Tuning a nanobody against a Fis family transcriptional regulator

The surface this nanobody covers combines the side of a helix, an adjoining strand and a hydrophobic patch on a second helix. It belongs to a Fis family transcriptional regulator from an uncultured Shewanella species.

Target sequence: MTKTEKKIDKNIREALTLACDEILELVPGFEWLTHQVDFKSVASTLKVSCIFATQIAQTNALYAQYDKQMSQLIQSKLANIGIHLKDIRQICFDNEEQCLAEHGGNWALRLAC

Starting nanobody: QVQLAESGGGLVQPGGSLRLSCSASGGIFRFPYMGWYRQAPGKQRELVASILGRTSGRTNYADSVKGRFTISRDNVEKRVYLEMNNLKPEDTAVYYCNAGDPYDEYWGQGTQVTVSS

Predicted structure:
């Protein structure tokens, strides 16, 4: 990575850490999040994956509309560093139980789609 | 910049106990994977214990330490621990804290554990 790309990635990581800390206080069953990005096209390629402990926790969060609140929070933190996502589908939701059952707990494989 | 810091290493007699601690900064503690590795002189670095998940806490241990070592994660204090009981001379090594997710990985600088009569 170039020096500029390292700075952009650091800013994304810091923004998403702020979002993650707030989501941990707000949303039952949320565990962690991670991001993927192509630095040639940050706004259109940044993908944020939000992981719940269980399928039931993920389903309950959807029913309670926490997915919308999490998406708004993540977009707000990214906007503070000048990143405006092009599509709400760049924020994705998943859970540990299904990753274990379907991919043996291998998140790199599962998140590659 | 160092974002993982180990402490608690030292010299102990066989049969003794130590507790290693790892503190995380710069947002690293949000990562789901936390682990301890060790490296003895002239040997390759090996996994000692890992914990996957912030609350689910799925643990994995090397066969050589099962029943003697316990990994734990304290989300309030933002620390990972390795409780080492019934220590043996073959446990002598530099112990490294490791943290990550599928795309990012960080290592501490290591802490020496020496088990000797």
């Amino acid at each position: 990575m170039t020096k500029t790309e390292k700075k952009i990635d650091k800013n994304i990581r810091e923004a998403l850490t702020l979002a993650c800390d707030e989501i941990l206080e707000l949303v039952p069953g949320f565990e962690w999040l991670t991001h993927q990005v192509d630095f040639k096209s940050v706004a259109s390629t940044l993908k944020v994956s939000c992981i719940f402990a269980t399928q039931i926790a993920q389903t309950n969060a959807l029913y309670a509309q926490y997915d919308k609140q999490m998406s708004q929070l993540i977009q707000s933190k990214l906007a503070n560093i000048g990143i405006h996502l092009k599509d709400i589908r760049q924020i994705c939701f998943d859970n540990e139980e299904q990753c274990l059952a379907e991919h043996g707990g291998n998140w790199a494989l599962r998140l590659a789609c | 910049q160092v974002q993982l810091a180990e402490s608690g290493g030292g010299l102990v007699q066989p049969g003794g106990s130590l507790r290693l601690s790892c503190s995380a900064s710069g947002g690293i503690f949000r990562f789901p994977y936390m682990g301890w590795y060790r490296q003895a002189p002239g040997k390759q670095r090996e996994l000692v214990a890992s914990i996957l998940g912030r609350t689910s806490g799925r643990t994995n241990y090397a066969d050589s330490v099962k029943g003697r070592f316990t990994i734990s994660r304290d989300n309030v204090e933002k620390r990972v621990y390795l409780e080492m009981n019934n220590l043996k001379p073959e446990d002598t090594a530099v112990y490294y804290c490791n943290a990550g997710d599928p795309y990012d990985e960080y290592w501490g600088q290591g802490t020496q554990v020496t088990v000797s009569s």

Residues are numbered sequentially along each chain, without an antibody numbering scheme. At the start, the binder's CDR1 loop lies against target T17, C20 and W32, CDR2 meets target L24 and E31, and CDR3 reaches from target W32, T34 and Q36 to W107, A108 and L111.

All structures and outcomes here come from computation, and none from experiment. Each candidate makes replacements in the binder and is compared with the parent sequence, the best design up to that point.

1. What do G53→A, D101→F and Y106→F do together? G53 in CDR2 grazes target E31. In CDR3, D101 hydrogen-bonds to target T34, and Y106 brushes target R13. Prediction: affinity is much lower, and no reliable binding arrangement emerges. A phenylalanine side chain cannot reproduce the aspartate's hydrogen bond, which may contribute, but the three effects cannot be separated.

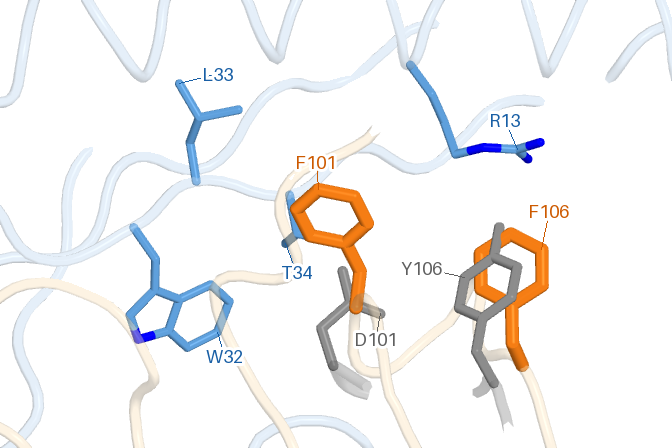
D101→F and Y106→F near target R13, W32 and T34, with old side chains in gray, new ones in orange and target residues in blue. Only one of the repeated predictions is pictured each time, with dashes for its possible hydrogen bonds; only those that persist from model to model count as bonds in the text.

2. How does the binder respond to G27→F and Y103→W? G27 in CDR1 only skims target T17, while Y103 in CDR3 rests against target T34, Q36 and L111 and hydrogen-bonds to Q36. Prediction: the pair is expected to help. F27 lies against target R13 and T17. W103 keeps the tyrosine's packing partners, adds target A108 and hydrogen-bonds to T34 instead of Q36. Both aromatic side chains probably bury more surface than their predecessors, and both enter the parent sequence.

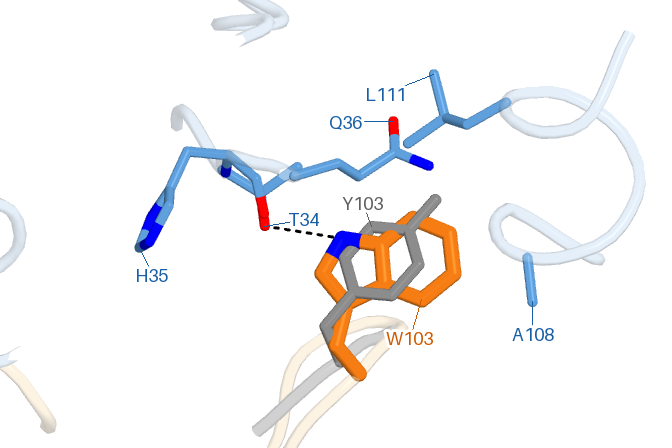
Y103→W among target T34, Q36, A108 and L111.

3. What follows from G26→Y with W103→R? G26 in CDR1 has marginal contact with target T17, and W103 spans target T34, Q36, A108 and L111. Prediction: affinity is lower. Y26 gains packing against target T17, L18 and D21. R103 leaves the tryptophan's site, hydrogen-bonding to target H35 and forming a salt bridge with D9, but also approaching the like-charged R13. Lost hydrophobic cover and charge repulsion may outweigh the gains.

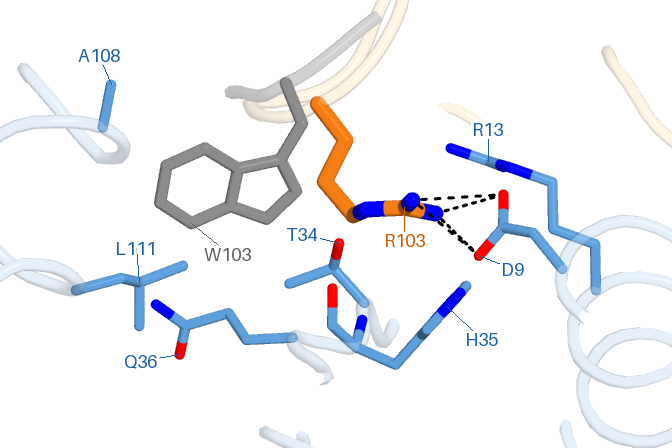
W103→R with target D9, R13, H35, A108 and L111.

4. Where do P32→K, G53→A and Y106→S lead? P32 in CDR1 sits against target W32, while G53 and Y106 lightly touch target E31 and R13, respectively. Prediction: this combination is expected to hurt badly, and the binder has no dependable placement. Proline packs well on aromatic rings and restrains its loop, so a flexible, charged lysine may be a poor substitute.

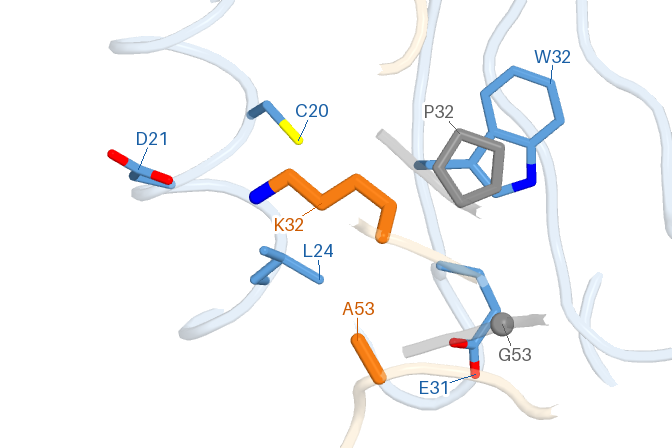
P32→K and G53→A near target L24, E31 and W32.

5. What about G26→H, P32→V and W103→R? G26 grazes target T17, P32 meets target W32, and W103 covers target T34, Q36, A108 and L111. Prediction: affinity falls far below that of the parent sequence. The complex is too uncertain to assign new contacts. Valine is nonpolar but lacks proline's backbone constraint, and arginine lacks tryptophan's broad ring, so either could contribute.

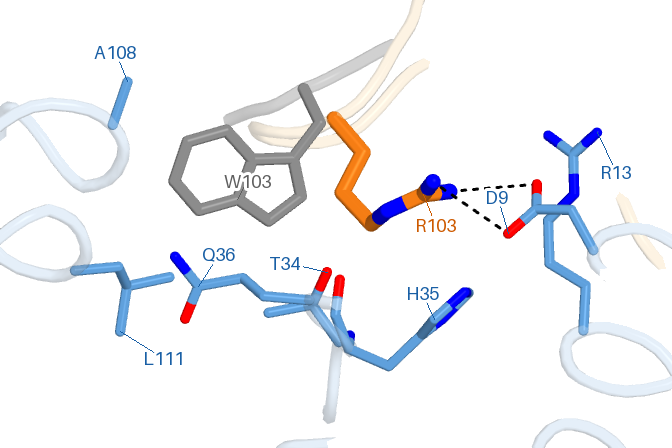
W103→R beside target T34, H35, Q36 and L111.

6. How do R30→W, R58→W and P102→V fare? R30 in CDR1 lies along target T17 and C20, hydrogen-bonding to T17 and the L33 backbone. R58 in CDR2 skims target E96 and L100, and P102 in CDR3 nestles against target W32, W107 and A108. Prediction: affinity is much lower. The binder shifts, W30 trades the arginine's contacts for a hydrogen bond to target D21, and binder D101 loses its bond to target T34. V102 keeps the same partners, and W58 stays peripheral. The bulky W30 may force the shift, and new packing of binder F29 on target L16 and L33 apparently does not compensate.

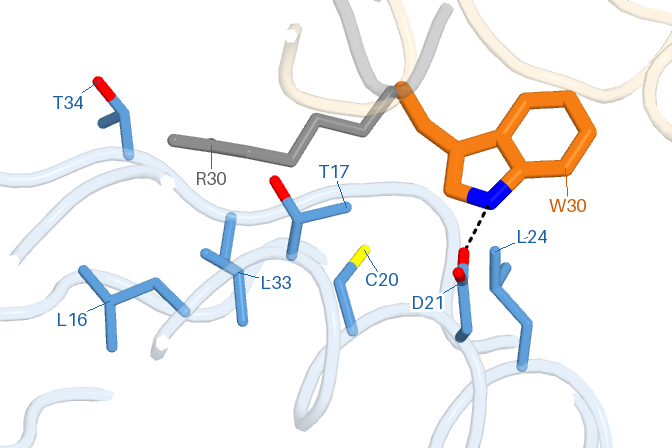
R30→W with target T17, C20, D21 and L33.

7. What happens with P32→L and D104→A? P32 contacts target W32, whereas D104 in CDR3 has no consistent partner. Prediction: a large loss of affinity is expected, with no well-defined complex. Since only the proline makes a steady contact, its removal is the likelier cause, although D104 could influence loop shape.

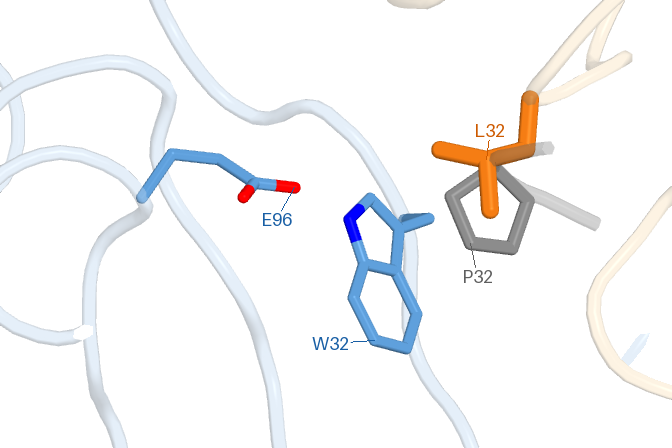
P32→L near target W32 and E96.

8. What is the effect of R30→N, R54→L and T55→R? R30 contacts target T17, C20 and L33. In CDR2, R54 leans on target L24 and E31, and both R54 and T55 hydrogen-bond to E31. Prediction: affinity is higher, and all three replacements join the parent sequence. N30 packs against target C20 and hydrogen-bonds to D21. L54 retains the arginine's contacts and adds target W32. R55 keeps its backbone bond to target E31 and reaches the backbone of L24, V27 and F30, while binder S56 picks up a bond to E31. Arginine's long reach and multiple donors plausibly suit the carbonyls exposed where the target helix turns into a loop, though the credit belongs to the set.

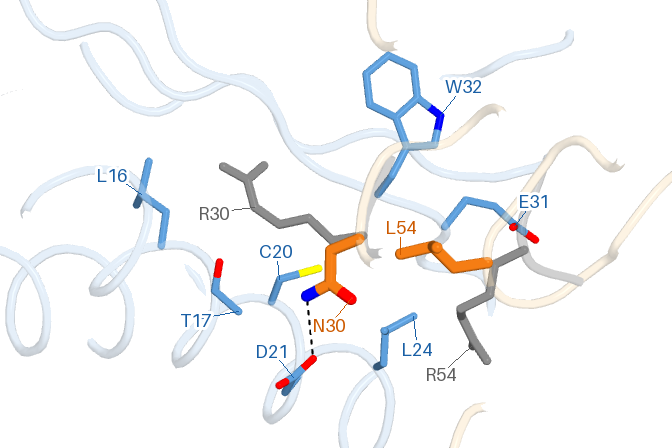
R30→N and R54→L with target C20, D21, L24, E31 and W32.

9. What comes of F27→W, S56→T and G100→E? F27 rests on target R13, S56 in CDR2 hydrogen-bonds to target E31 through backbone and side chain, and G100 in CDR3 has no lasting contact. Prediction: the trio is expected to help, and it is carried into the parent sequence. W27 stays on R13, and T56 keeps the serine's bonds while adding packing against E31. Threonine's extra methyl group and tryptophan's larger ring may improve the fit. E100 finds no steady partner, so the contacts do not explain any part it plays.

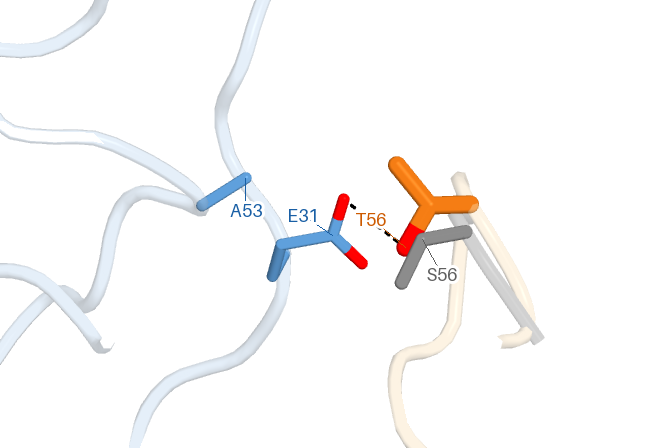
S56→T beside target E31 and A53.

10. How do N30→T, G53→S and R55→Q change things? N30 meets target C20 and D21, G53 brushes target E31, and R55 bonds to target L24, V27, F30 and E31. Prediction: affinity drops sharply. T30 touches target T17 instead, and S53 remains marginal. Q55 still bonds to target L24 and V27, but not to F30 or E31. Binder L54 and T56 also lose hydrogen bonds to E31, and L54 comes away from target W32, suggesting that CDR2 loosens as a whole.

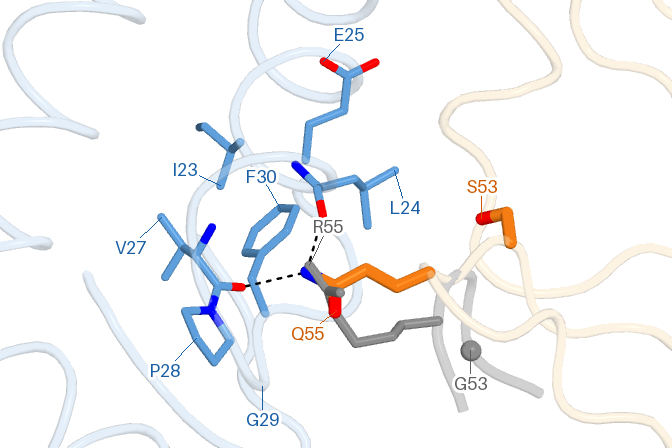
R55→Q and G53→S near target L24, V27 and F30.

11. What do G26→L and L54→V bring? G26 is at the edge of target T17, while L54 fits against target L24, E31 and W32. Prediction: the pair is expected to hurt considerably. L26 still hardly reaches T17. V54 keeps target L24 and its backbone bond to E31 but no longer packs against E31 or W32, so valine is probably too short to span this site.

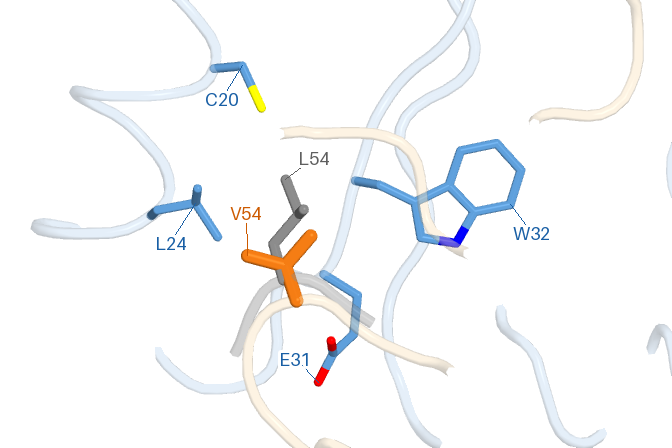
L54→V among target C20, L24, E31 and W32.

12. What if G26→A, N30→L and P102→D are combined? G26 skims target T17, N30 engages target C20 and D21, and P102 sits against target W32, W107 and A108. Prediction: affinity is far lower, and the binder cannot be placed with confidence. Leucine cannot supply asparagine's side-chain hydrogen bond, and aspartate would bring a charge into a nonpolar patch. Both are plausible penalties.

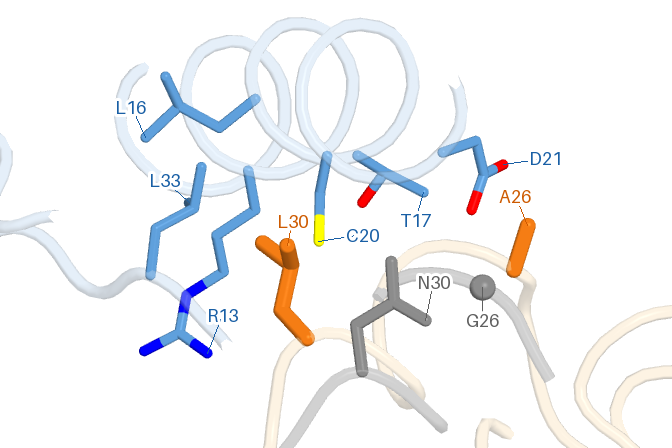
N30→L and G26→A near target T17, C20 and D21.

13. How does a candidate with W27→G, R55→I and T56→S compare? W27 covers target R13, R55 bonds to the backbone of target L24, V27 and F30, and T56 holds target E31. Prediction: these replacements are expected to hurt greatly, leaving no trustworthy complex. G27 and S56 both occur in the starting design, so suspicion falls on isoleucine, whose side chain cannot form hydrogen bonds, though reduced packing may add to the loss.

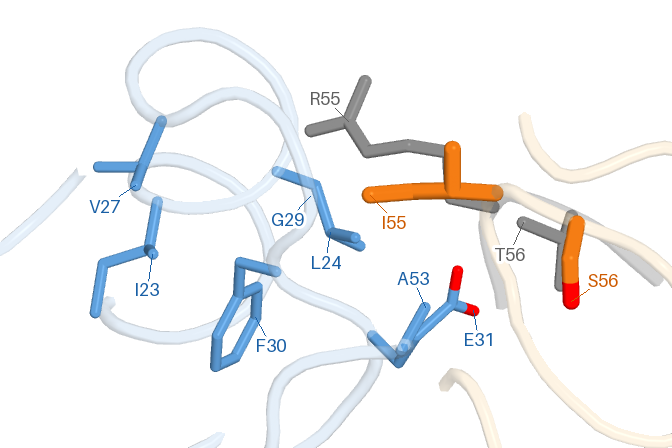
R55→I and T56→S, laid onto the parent sequence's pose, near target L24, V27, F30 and E31.

14. What results from R55→T, T56→D and W103→Y? R55 reaches the target backbone around V27, and T56 bonds to target E31. W103 now bonds to target T34 and H35 and lies against Q36, A108 and L111. Prediction: much lower affinity is expected, and the binding geometry is unresolved. T55 and Y103 restore starting residues, presumably giving up contacts, while D56 would set one negative charge beside another at target E31.

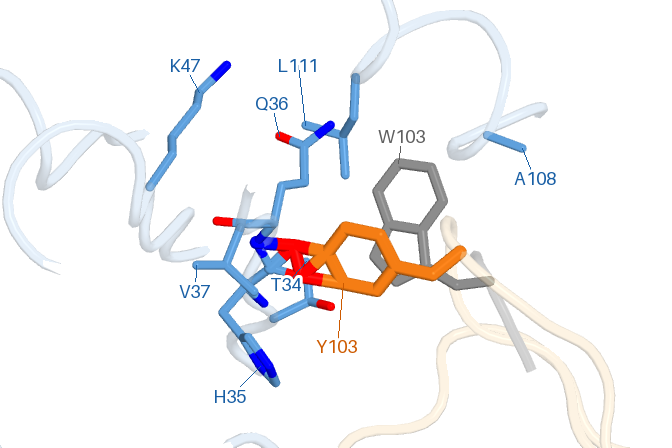
W103→Y with target T34, H35, Q36, A108 and L111.

15. How do P32→L and D104→E play out? P32 lies on target W32, and in this parent sequence D104 forms a salt bridge with target R13. Prediction: affinity is far lower, with no convincing arrangement of the two proteins. Glutamate preserves the negative charge, which points toward the lost proline, although the longer acid might also fit less well.

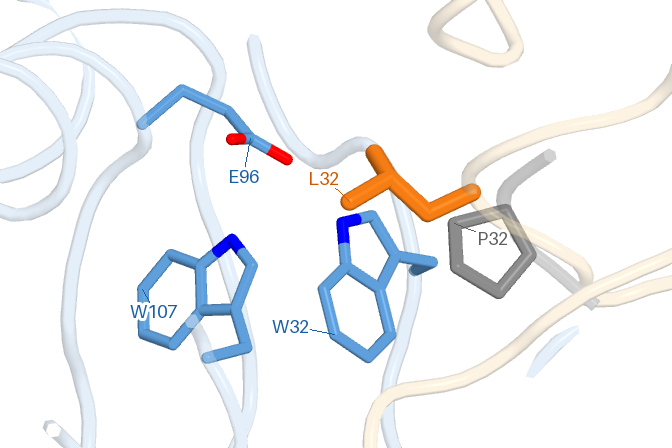
P32→L near target W32, E96 and W107.

16. What do L54→F and R55→Q do to binding? L54 touches target L24, E31 and W32, and R55 bonds to the backbone of target L24, V27 and F30. Prediction: they are expected to hurt. Both positions keep their backbone bonds to target E31, but F54 packs only against L24, and Q55 loses the hydrogen bond to L24. The rigid ring may fit less snugly than leucine, and glutamine offers less reach and fewer donors than arginine.

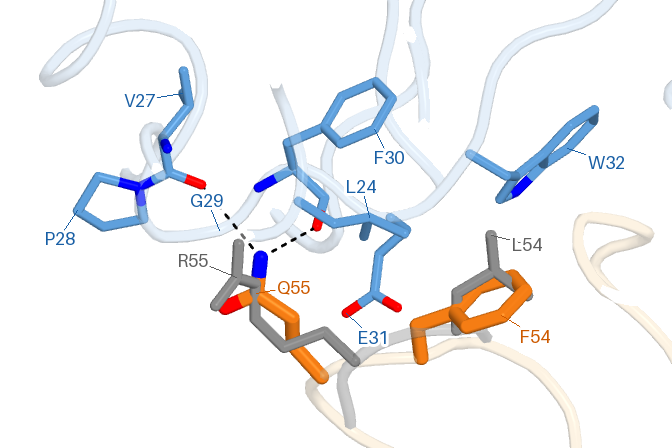
R55→Q and L54→F with target L24, V27, F30, E31 and W32.

17. Where do P32→N, G53→A and R55→H take the design? P32 rests against target W32, G53 grazes target E31, and R55 bonds to target L24, V27, F30 and E31. Prediction: affinity is much lower, and no new contacts can be read reliably. Asparagine lacks proline's nonpolar ring, histidine is shorter than arginine, and alanine may restrict a turn that glycine allows. Any of these could matter.

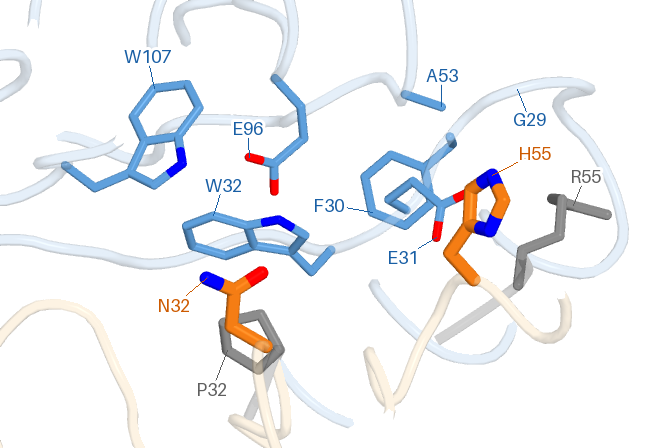
R55→H and P32→N, laid onto the parent sequence's pose, near target F30, E31 and W32.

The best design overall is candidate 9, whose predicted affinity is far higher than that of the start and whose interface is modelled with confidence. Relative to the start, it carries G27→W, R30→N, R54→L, T55→R, S56→T, G100→E and Y103→W.

Final sequence: QVQLAESGGGLVQPGGSLRLSCSASGWIFNFPYMGWYRQAPGKQRELVASILGLRTGRTNYADSVKGRFTISRDNVEKRVYLEMNNLKPEDTAVYYCNAEDPWDEYWGQGTQVTVSS

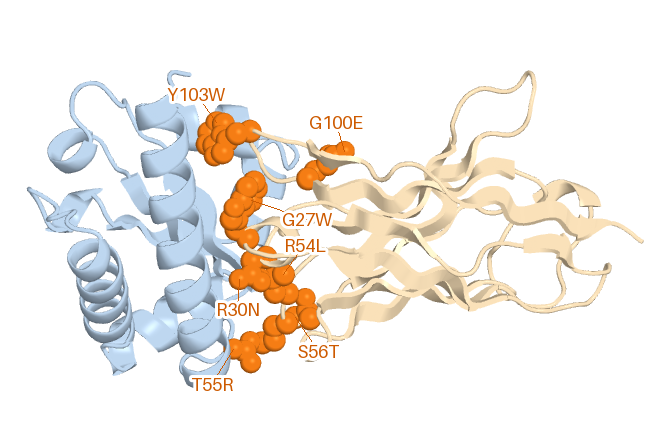
The final complex, with the target in pale blue, the binder in pale orange and side chains that differ from the start as orange spheres.

Against this target, the predictions favor nonpolar packing around target W32, supplied by binder P32, L54 and P102. They also favor large aromatic side chains at binder position 27, against target R13, and at position 103, where tryptophan combines hydrogen bonds to the target strand with cover for A108 and L111. The preferred polar contacts come from a long hydrogen-bond donor, R55, at the backbone of target L24, V27 and F30, a small hydroxyl-bearing T56 at target E31, and a compact amide, N30, at target D21. Binder D104 adds a salt bridge to target R13.

The predictions argue against replacing binder P32 or enlarging G53, exchanging L54 for valine or phenylalanine, shortening R55, placing a bulky hydrophobic residue at position 30, or introducing an acid at 56 or 102 or arginine at 103. Every candidate changes several residues, so these preferences are inferred from combinations, and they are firmest where the pattern recurs, as it does for P32 and R55.